A protein surface that mixes greasy side chains, charges and exposed backbone poses a problem of balance: a binder must cover the hydrophobic parts while replacing the hydrogen bonds that polar groups made with water. Here that surface belonged to bacterial peptide deformylase, and the binder was a nanobody. All structures and effects on binding were computed rather than measured.

The target sequence was: MQNERNKAGSGEPQPMRKVLDCDSPILRKKSKPITKIDDDLIDLIKEMFVIMKTTAPKGIGFAAPQIGELIRLVVIDYGEGEMVFINPEILSREGECIYKEGCLSIPGLWADVKRAEKIRFACTNLRGKRVEGEATGILARVLQHEIDHLDGKLFTDYIEPGQEIELDEGVTLPKRFQEKLMKGDKK

The starting nanobody was: QVKLQQSGGGLVQPGGSLRLSCAASESLSFFRLVGWYRQAPGNQRELVATITLGGKTNYADSVKGRFTISRDNAKNTVYLQMNNLEPGDTAVYYCNLKRYSLHAKDPDYWGQGTQVTVSS

The two are predicted to dock like this:
């Protein structure tokens, strides 16, 4: 296994990675499974939580592709503690609900997205054990959003032509998204 | 748009009990913090009690041991059980729900208010 990460174990700080924006081709690629839980992965997890907590506005979910790492890693913290999802997989979906979403890679854009209300999922925990769980509410919403990143999907893919969107003050969308959202076709 | 419907207020004698309810049109699992505030005439609105999604509660000192906040996720309803009511508890009570956003600001939603009057 090639370890290209030079995470300092001696206390030397590493530059924090930047969140990739929606124009990055990396965000459209499928991420690969994690096969080894080593110190480099642990350091990446710690870095991801730092980045997520220092964004303005603060994020509550984060996927490794958003910082250029094409591995199946998701971190979540919506105020109830830090959660790590290694190789997460949705096993089943029940119901549907609509919730307004945003994304660290598309700052200032908000839109309603329909997703499952309840999910069953599997993931590998930090001890390397495969576990299953159920989620509803905000956890289910964030998991579905972040797992999509692992498959190269953005929440904007669910916005219907003509659907109302919300932009923060002073924010303009890239022309590419404006053209997509104004057309009457999702192709 | 989240809609909140409050109920359960009224007039009660000192030492009595009331239970306030606040029903949301959306699952409580989408709210990071739900709670109750109150406002007496001439005063600022003050925190009474909150409960997180994980069940952690917080109470104003003036109501500790007398009031209990709870939630029923199946009914999308938050409750405030008020025991041993005192005249100082007289106020309009408002439920408040703070939503998650995936990032950016967390908007507040307020109920319409429920009058609680404890006779002296």
């Amino acid at each position: 296994m090639q370890n290209e990460r030079n995470k300092a174990g001696s206390g030397e700080p590493q530059p924090m990675r930047k969140v990739l924006d929606c124009d990055s081709p990396i965000l459209r690629k499928k991420s690969k499974p994690i096969t080894k839980i080593d110190d480099d992965l642990i350091d990446l997890i710690k870095e991801m939580f730092v980045i997520m907590k220092t964004t303005a506005p603060k994020g509550i979910g984060f996927a490794a592709p958003q910082i250029g790492e094409l591995i199946r890693l998701v971190v979540i913290d919506y105020g109830e503690g830090e959660m790590v999802f290694i190789n997460p997989e949705i096993l089943s979906r029940e119901g549907e609900c609509i919730y307004k979403e945003g994304c660290l890679s598309i700052p200032g854009l908000w839109a309603d997205v329909k997703r499952a209300e309840k999910i069953r999922f599997a993931c590998t925990n930090l001890r390397g054990k495969r576990v299953e769980g159920e989620a509803t509410g905000i956890l289910a919403r964030v998991l579905q959003h972040e797992i999509d990143h692992l498959d190269g999907k953005l929440f904007t893919d669910y916005i219907e032509p003509g659907q109302e969107i919300e932009l923060d003050e002073g924010v303009t969308l890239p022309k590419r998204f404006q053209e997509k959202l104004m057309k009457g076709d999702k192709k | 748009q989240v809609k909140l419907q409050q109920s359960g207020g009224g007039l009660v004698q000192p030492g009595g009990s009331l239970r306030l309810s606040c029903a949301a049109s959306e699952s409580l699992s989408f709210f990071r913090l739900v709670g109750w505030y109150r406002q007496a005439p001439g005063n600022q609105r003050e925190l009474v009690a909150t409960i997180t999604l994980g069940g952690k509660t917080n109470y104003a000192d003036s109501v500790k041991g007398r009031f209990t906040i709870s939630r029923d996720n199946a009914k999308n309803t938050v409750y405030l059980q008020m025991n041993n009511l005192e005249p100082g508890d007289t106020a309009v009570y408002y439920c408040n729900l703070k939503r998650y956003s995936l990032h950016a600001k967390d908007p507040d939603y307020w109920g319409q208010g429920t009058q609680v009057t404890v006779s002296s």

Residues are numbered sequentially along each chain, not by an antibody scheme. Each trial made swaps in the binding loops (CDRs) of the template, the best design so far.

## Trial 1: CDR1 and CDR3

Following S29L, F30Y and D108N, the complex showed improved predicted binding. The starting nanobody could not be placed reliably, but now its Leu29 formed a backbone-to-backbone hydrogen bond with target Ile138. Binder Tyr30 lay against target Tyr99, Gly137 and Ile138, its backbone bonding to that tyrosine. Binder Asn108 found no steady partner, suggesting that the CDR1 pair mattered more. All three swaps entered the template.

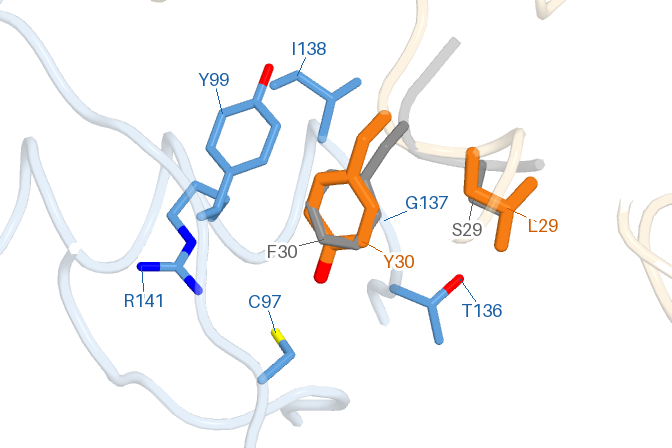
S29L and F30Y are shown near target Tyr99 and Ile138, with old side chains gray, new ones orange and target residues blue. Here and below, any dashes link polar atoms that lie close in one sampled model; only those that persist from model to model count as bonds in the text.

## Trial 2: Early CDR3

For the K98Q, R99P and S101G variant, predicted binding strength shrank sharply. Binder Arg99 had rested against target Tyr99, while binder Ser101 grazed the surface and Lys98 made no lasting contact. No reliable placement remained. Proline restricts a backbone and glycine frees it, so the loop may have changed shape.

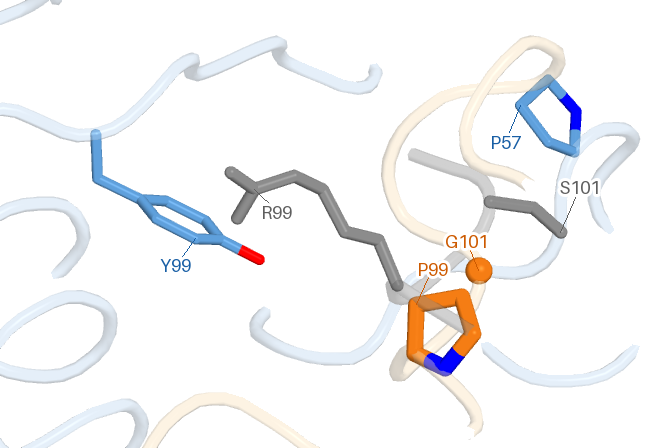
R99P and S101G are shown with target Pro57 and Tyr99.

## Trial 3: Branched side chains

The modelled grip of the G54T, L102I and K105T variant loosened greatly, leaving its position uncertain. In CDR2, the Gly54 backbone had bonded to target Glu80. In CDR3, Leu102 had nestled against target Pro57 and Gly102 through Leu104, and Lys105 had formed a salt bridge with target Asp168. Threonine and isoleucine branch close to the backbone, which may have disturbed these fits.

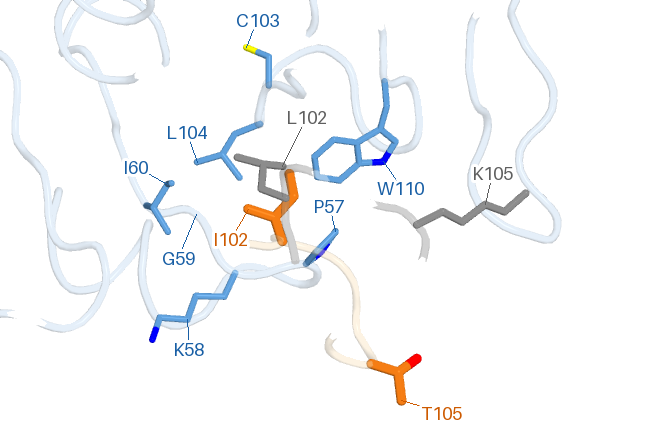
L102I and K105T are shown near target Pro57, Leu104 and Trp110.

## Trial 4: Two arginines

The predicted effect of K56R and S101R on binding was detrimental. Lys56 in CDR2 had lacked a steady partner, and Ser101 in CDR3 had only brushed target Pro57 and Trp110. The variant had no dependable bound structure, so contacts did not explain the loss.

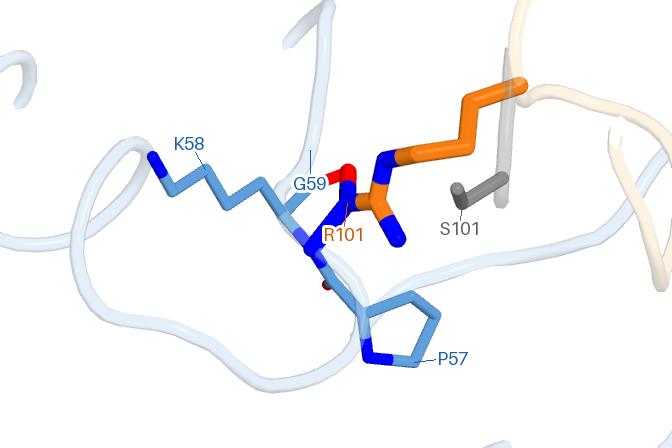
S101R is shown beside target Pro57, Lys58 and Gly59.

## Trial 5: One ring added, one removed

In the L29F and Y100S variant, predicted recognition of the target was far poorer, with no clear binding mode. Tyr100 in CDR3 had lain among target Ile60, Tyr78 and Ile138 and hydrogen-bonded to the Tyr78 backbone. Serine probably could not fill that space, though enlarging binder Leu29 might also have upset its backbone bond to target Ile138.

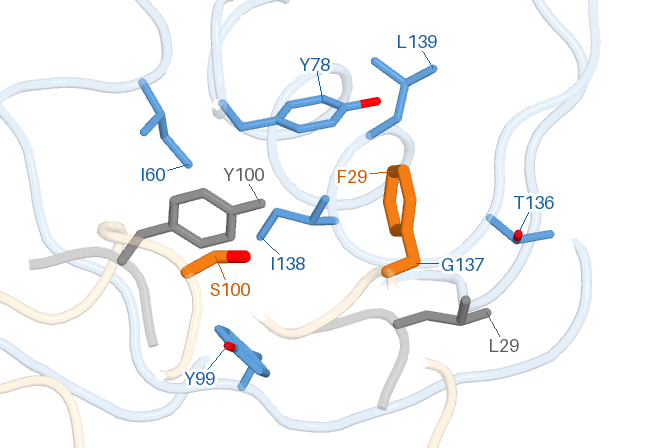
L29F and Y100S are shown with target Ile60, Tyr78 and Ile138.

## Trial 6: Greasier side chains

The computed affinity of the E26L, Y100F and A104L variant came out far behind the template's, and its placement was unresolved. Binder Glu26 and Ala104 had merely skimmed target Ile98 and Trp110, respectively. Phenylalanine kept the ring of binder Tyr100 but lacked the hydroxyl that bonded to target Tyr78, a plausible cost.

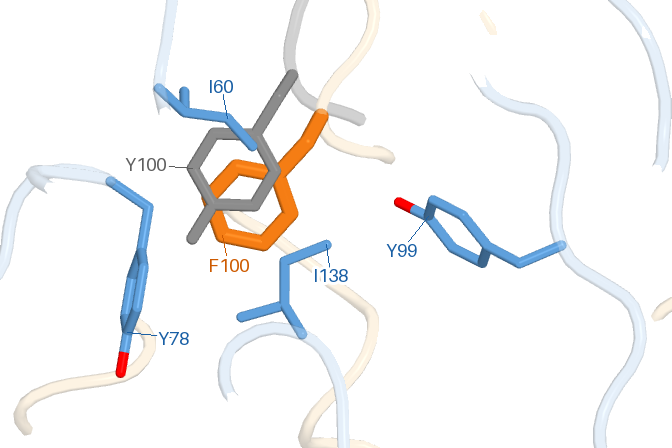
Y100F is shown among target Ile60, Tyr78, Tyr99 and Ile138.

## Trial 7: A charge and a hydroxyl

Following E26R and Y100F, the complex showed severely impaired predicted binding and again had no settled geometry. The shared swap strengthened the suspicion that the binder's Tyr100 hydroxyl mattered. However, both trials also removed binder Glu26, so neither isolated the cause.

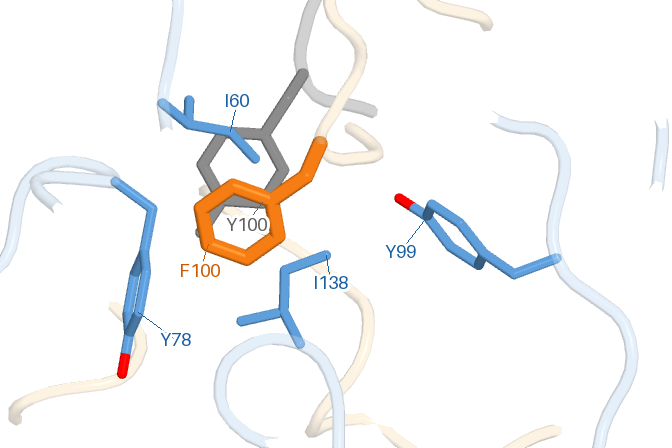
Y100F is shown near target Tyr78 and Ile138.

## Trial 8: CDR1 and CDR2

For the Y30F and L53T variant, modelled binding strength shrank steeply, and no trustworthy arrangement emerged. Binder Leu53 had leaned on target Tyr78, a ring that the smaller, more polar threonine might cover poorly. Binder Tyr30 had bonded to target Tyr99 through its backbone, so the contacts gave no clear reason to miss its hydroxyl.

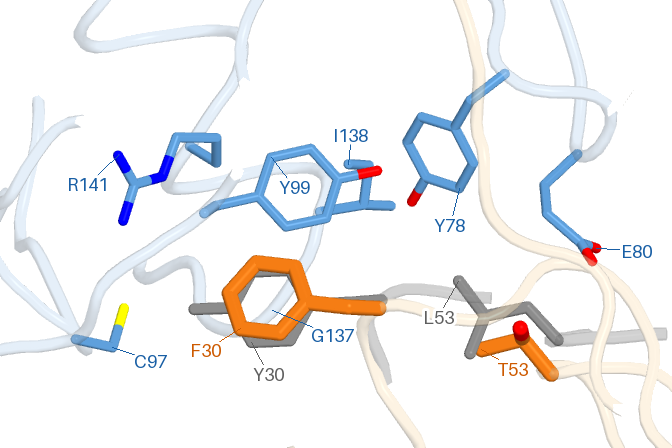
Y30F and L53T are shown with target Tyr78, Tyr99 and Ile138.

## Trial 9: Three rings

The predicted grip of the L29H, A104F and K105Y variant loosened drastically, and it could not be placed with confidence. Binder Ala104 and Lys105 had both bordered target Trp110, where two rings may have been too bulky. Tyrosine also lacked the charge to pair with target Asp168, while histidine may have disturbed the backbone bond to target Ile138.

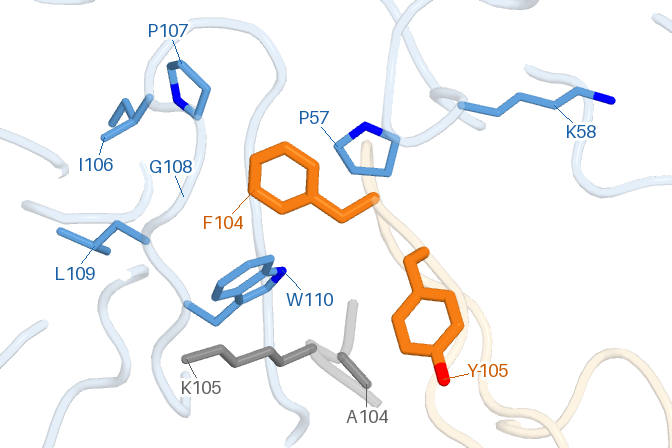
A104F and K105Y are laid onto the earlier design's pose near target Pro57 and Trp110.

## Trial 10: Middle of CDR3

The predicted effect of S101R and A104G on binding was favorable. Where serine had hardly made contact, binder Arg101 formed a salt bridge with target Glu166, despite the like charge of target Lys100 nearby. Binder Gly104, like the alanine before it, touched only lightly.

The nanobody shifted. Its Leu53 gained a backbone bond to target Glu80, its Tyr100 replaced Tyr30 in bonding to target Tyr99, and its Leu102 took over from Tyr100 against target Ile60. S101R had also been in the losing trial 4, so glycine perhaps let the loop accommodate arginine. Both swaps joined the template.

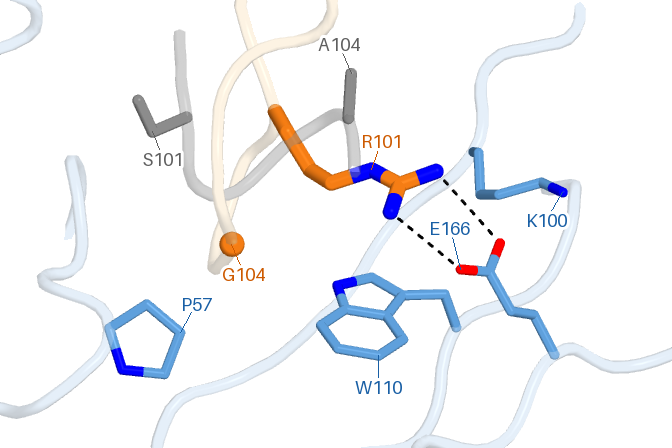
S101R and A104G are shown near target Lys100, Trp110 and Glu166, with the old binder laid onto the new pose.

## Trial 11: Size and charge

In the L29A and R101M variant, modelled recognition was much poorer, with no convincing fit. Methionine, though long, could not replace the salt bridge to target Glu166. Alanine may also have covered target Gly137 less well than binder Leu29 had.

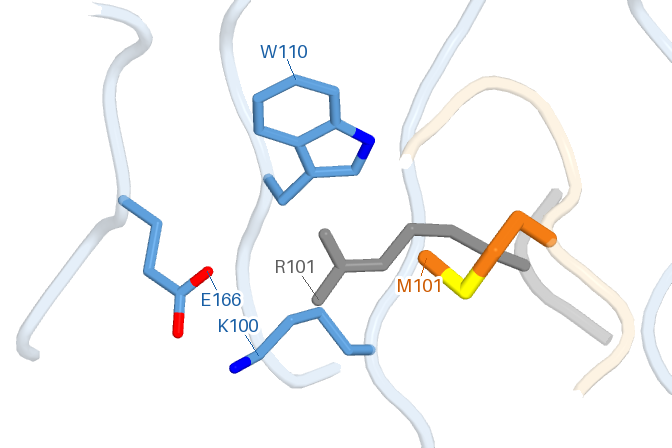
R101M is shown with target Lys100, Trp110 and Glu166.

## Trial 12: CDR2 and CDR3

The predicted affinity of the G54I and Y100R variant came out far behind the template's, its orientation undetermined. Isoleucine may have hindered the binder's backbone approach to target Glu80, while arginine put a charge where an aromatic ring had met target Tyr78 and Ile138.

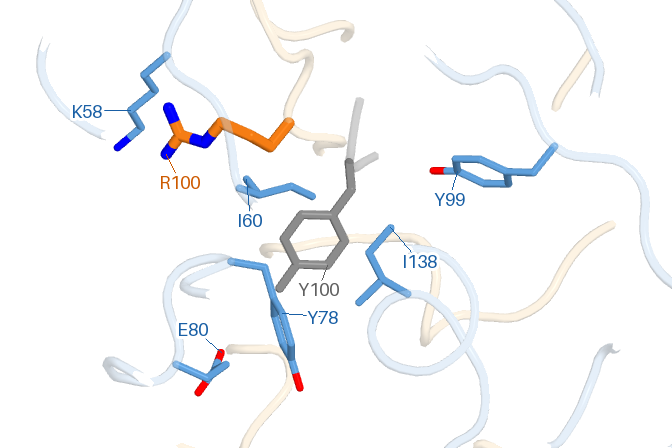
Y100R is laid onto the earlier design's pose near target Tyr78 and Ile138.

## Trial 13: Nitrogen-bearing rings

Following Y100W and L102H, the complex showed impaired predicted binding. The nanobody shifted, yet its Trp100 kept the contacts with target Tyr78 and Ile138, including the bond to the Tyr78 backbone. Binder Leu102 had sat in a pocket including target Ile60, Val142 and His145; histidine instead met target Trp110 and bonded to Glu166. Neighboring binder His103 lost target Cys103 and Leu104. Vacating the pocket seemed the likelier cost.

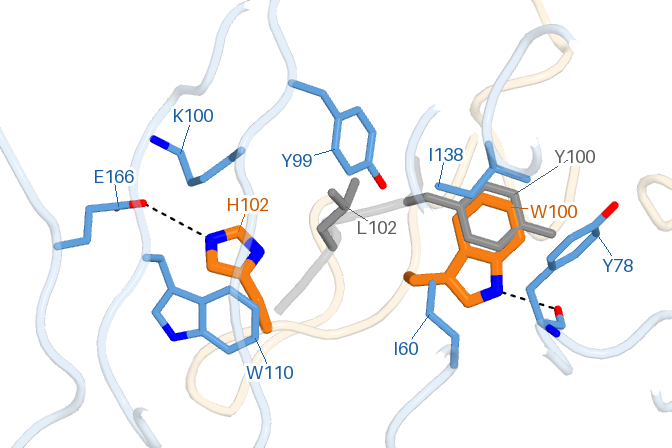
Y100W and L102H are shown near target Tyr78, Trp110 and Glu166, with the old binder laid onto the new pose.

## Trial 14: Longer side chains

For the L53R and G104M variant, computed binding strength shrank sharply, leaving no credible placement. Binder Leu53 had contacted target Tyr78 and Glu80, so a nearby acid was no guarantee that arginine would suit. Alternatively, methionine may have crowded CDR3 against target Pro57 and Trp110.

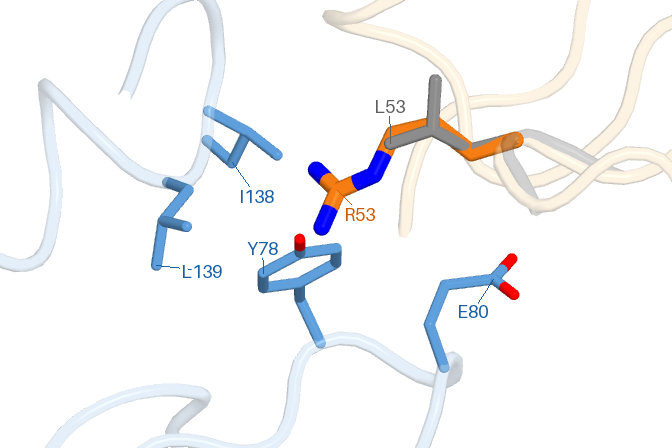
L53R is laid onto the earlier design's pose beside target Tyr78 and Glu80.

## Trial 15: Positions 31 and 56

The predicted grip of the F31V and K56R variant tightened. Unlike lysine, binder Arg56 formed a salt bridge with target Glu80 and bonded to the target's Gly79 backbone, as suits a group with several hydrogen-bond donors. Binder Tyr30 gained contact with target Arg141, while binder Leu53 stopped leaning on Glu80. Binder position 31 had no steady partner before or after, but an indirect contribution remained possible. Both swaps were kept.

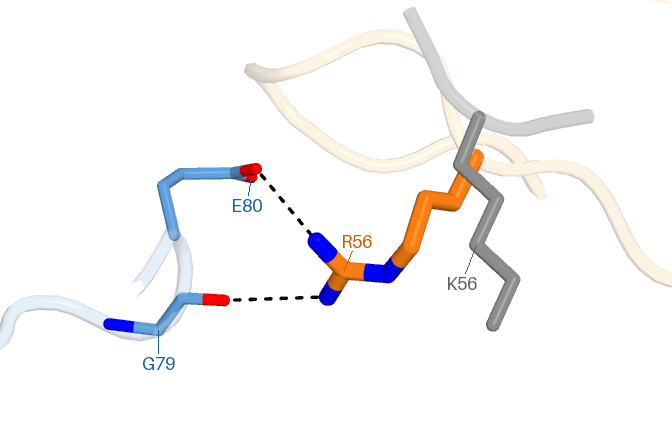
K56R is shown with target Gly79 and Glu80.

## Trial 16: Neighbors in CDR1

The modelled effect of L33T and V34A on binding was favorable, and both were kept. Neither position steadily touched the target before or after, so the smaller side chains presumably acted through loop shape. Binder Arg32 gained a bond to the target's Tyr78 backbone, and binder His103 reached target Gly59. Binder Leu53 lost its backbone bond to target Glu80, and binder Arg99 left target Tyr99.

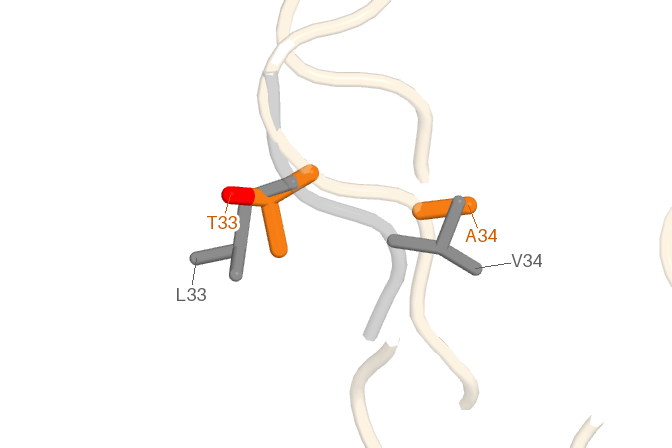
L33T and V34A are shown with no target residue close enough to draw.

## What the target wants

Trial 16 gave the best design, predicted to bind far better than the start and with a confidently modelled interface: QVKLQQSGGGLVQPGGSLRLSCAASESLLYVRTAGWYRQAPGNQRELVATITLGGRTNYADSVKGRFTISRDNAKNTVYLQMNNLEPGDTAVYYCNLKRYRLHGKDPNYWGQGTQVTVSS

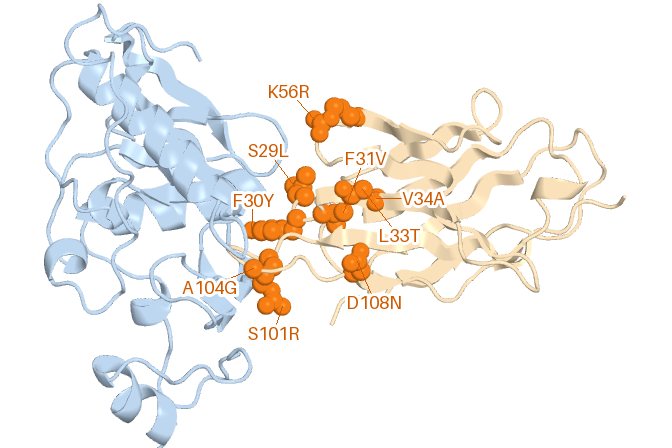
The final complex is shown with the target pale blue, the binder pale orange and side chains that differ from the start as orange spheres.

In CDR3, the predictions favored an aromatic hydrogen-bond donor at 100 against target Tyr78 and Ile138, arginine at 101 facing target Glu166, and leucine at 102 against target Ile60 and Val142. Binder His103 bonded to the target's Ile60 backbone, with a small residue following at 104.

In CDR1, they favored Leu29 and Tyr30 over target Gly137 and Ile138, and the binder's Arg32 reaching target Tyr78. In CDR2, they favored hydrophobic Leu53 on that same tyrosine, with Thr52, the Gly54 backbone and Arg56 engaging target Glu80.

The predictions disfavored variants that added bulk at binder positions 54 or 104, removed the ring or donor at 100, or replaced the leucines at 29, 53 or 102. Because swaps always came in groups, each single-position preference remained an inference.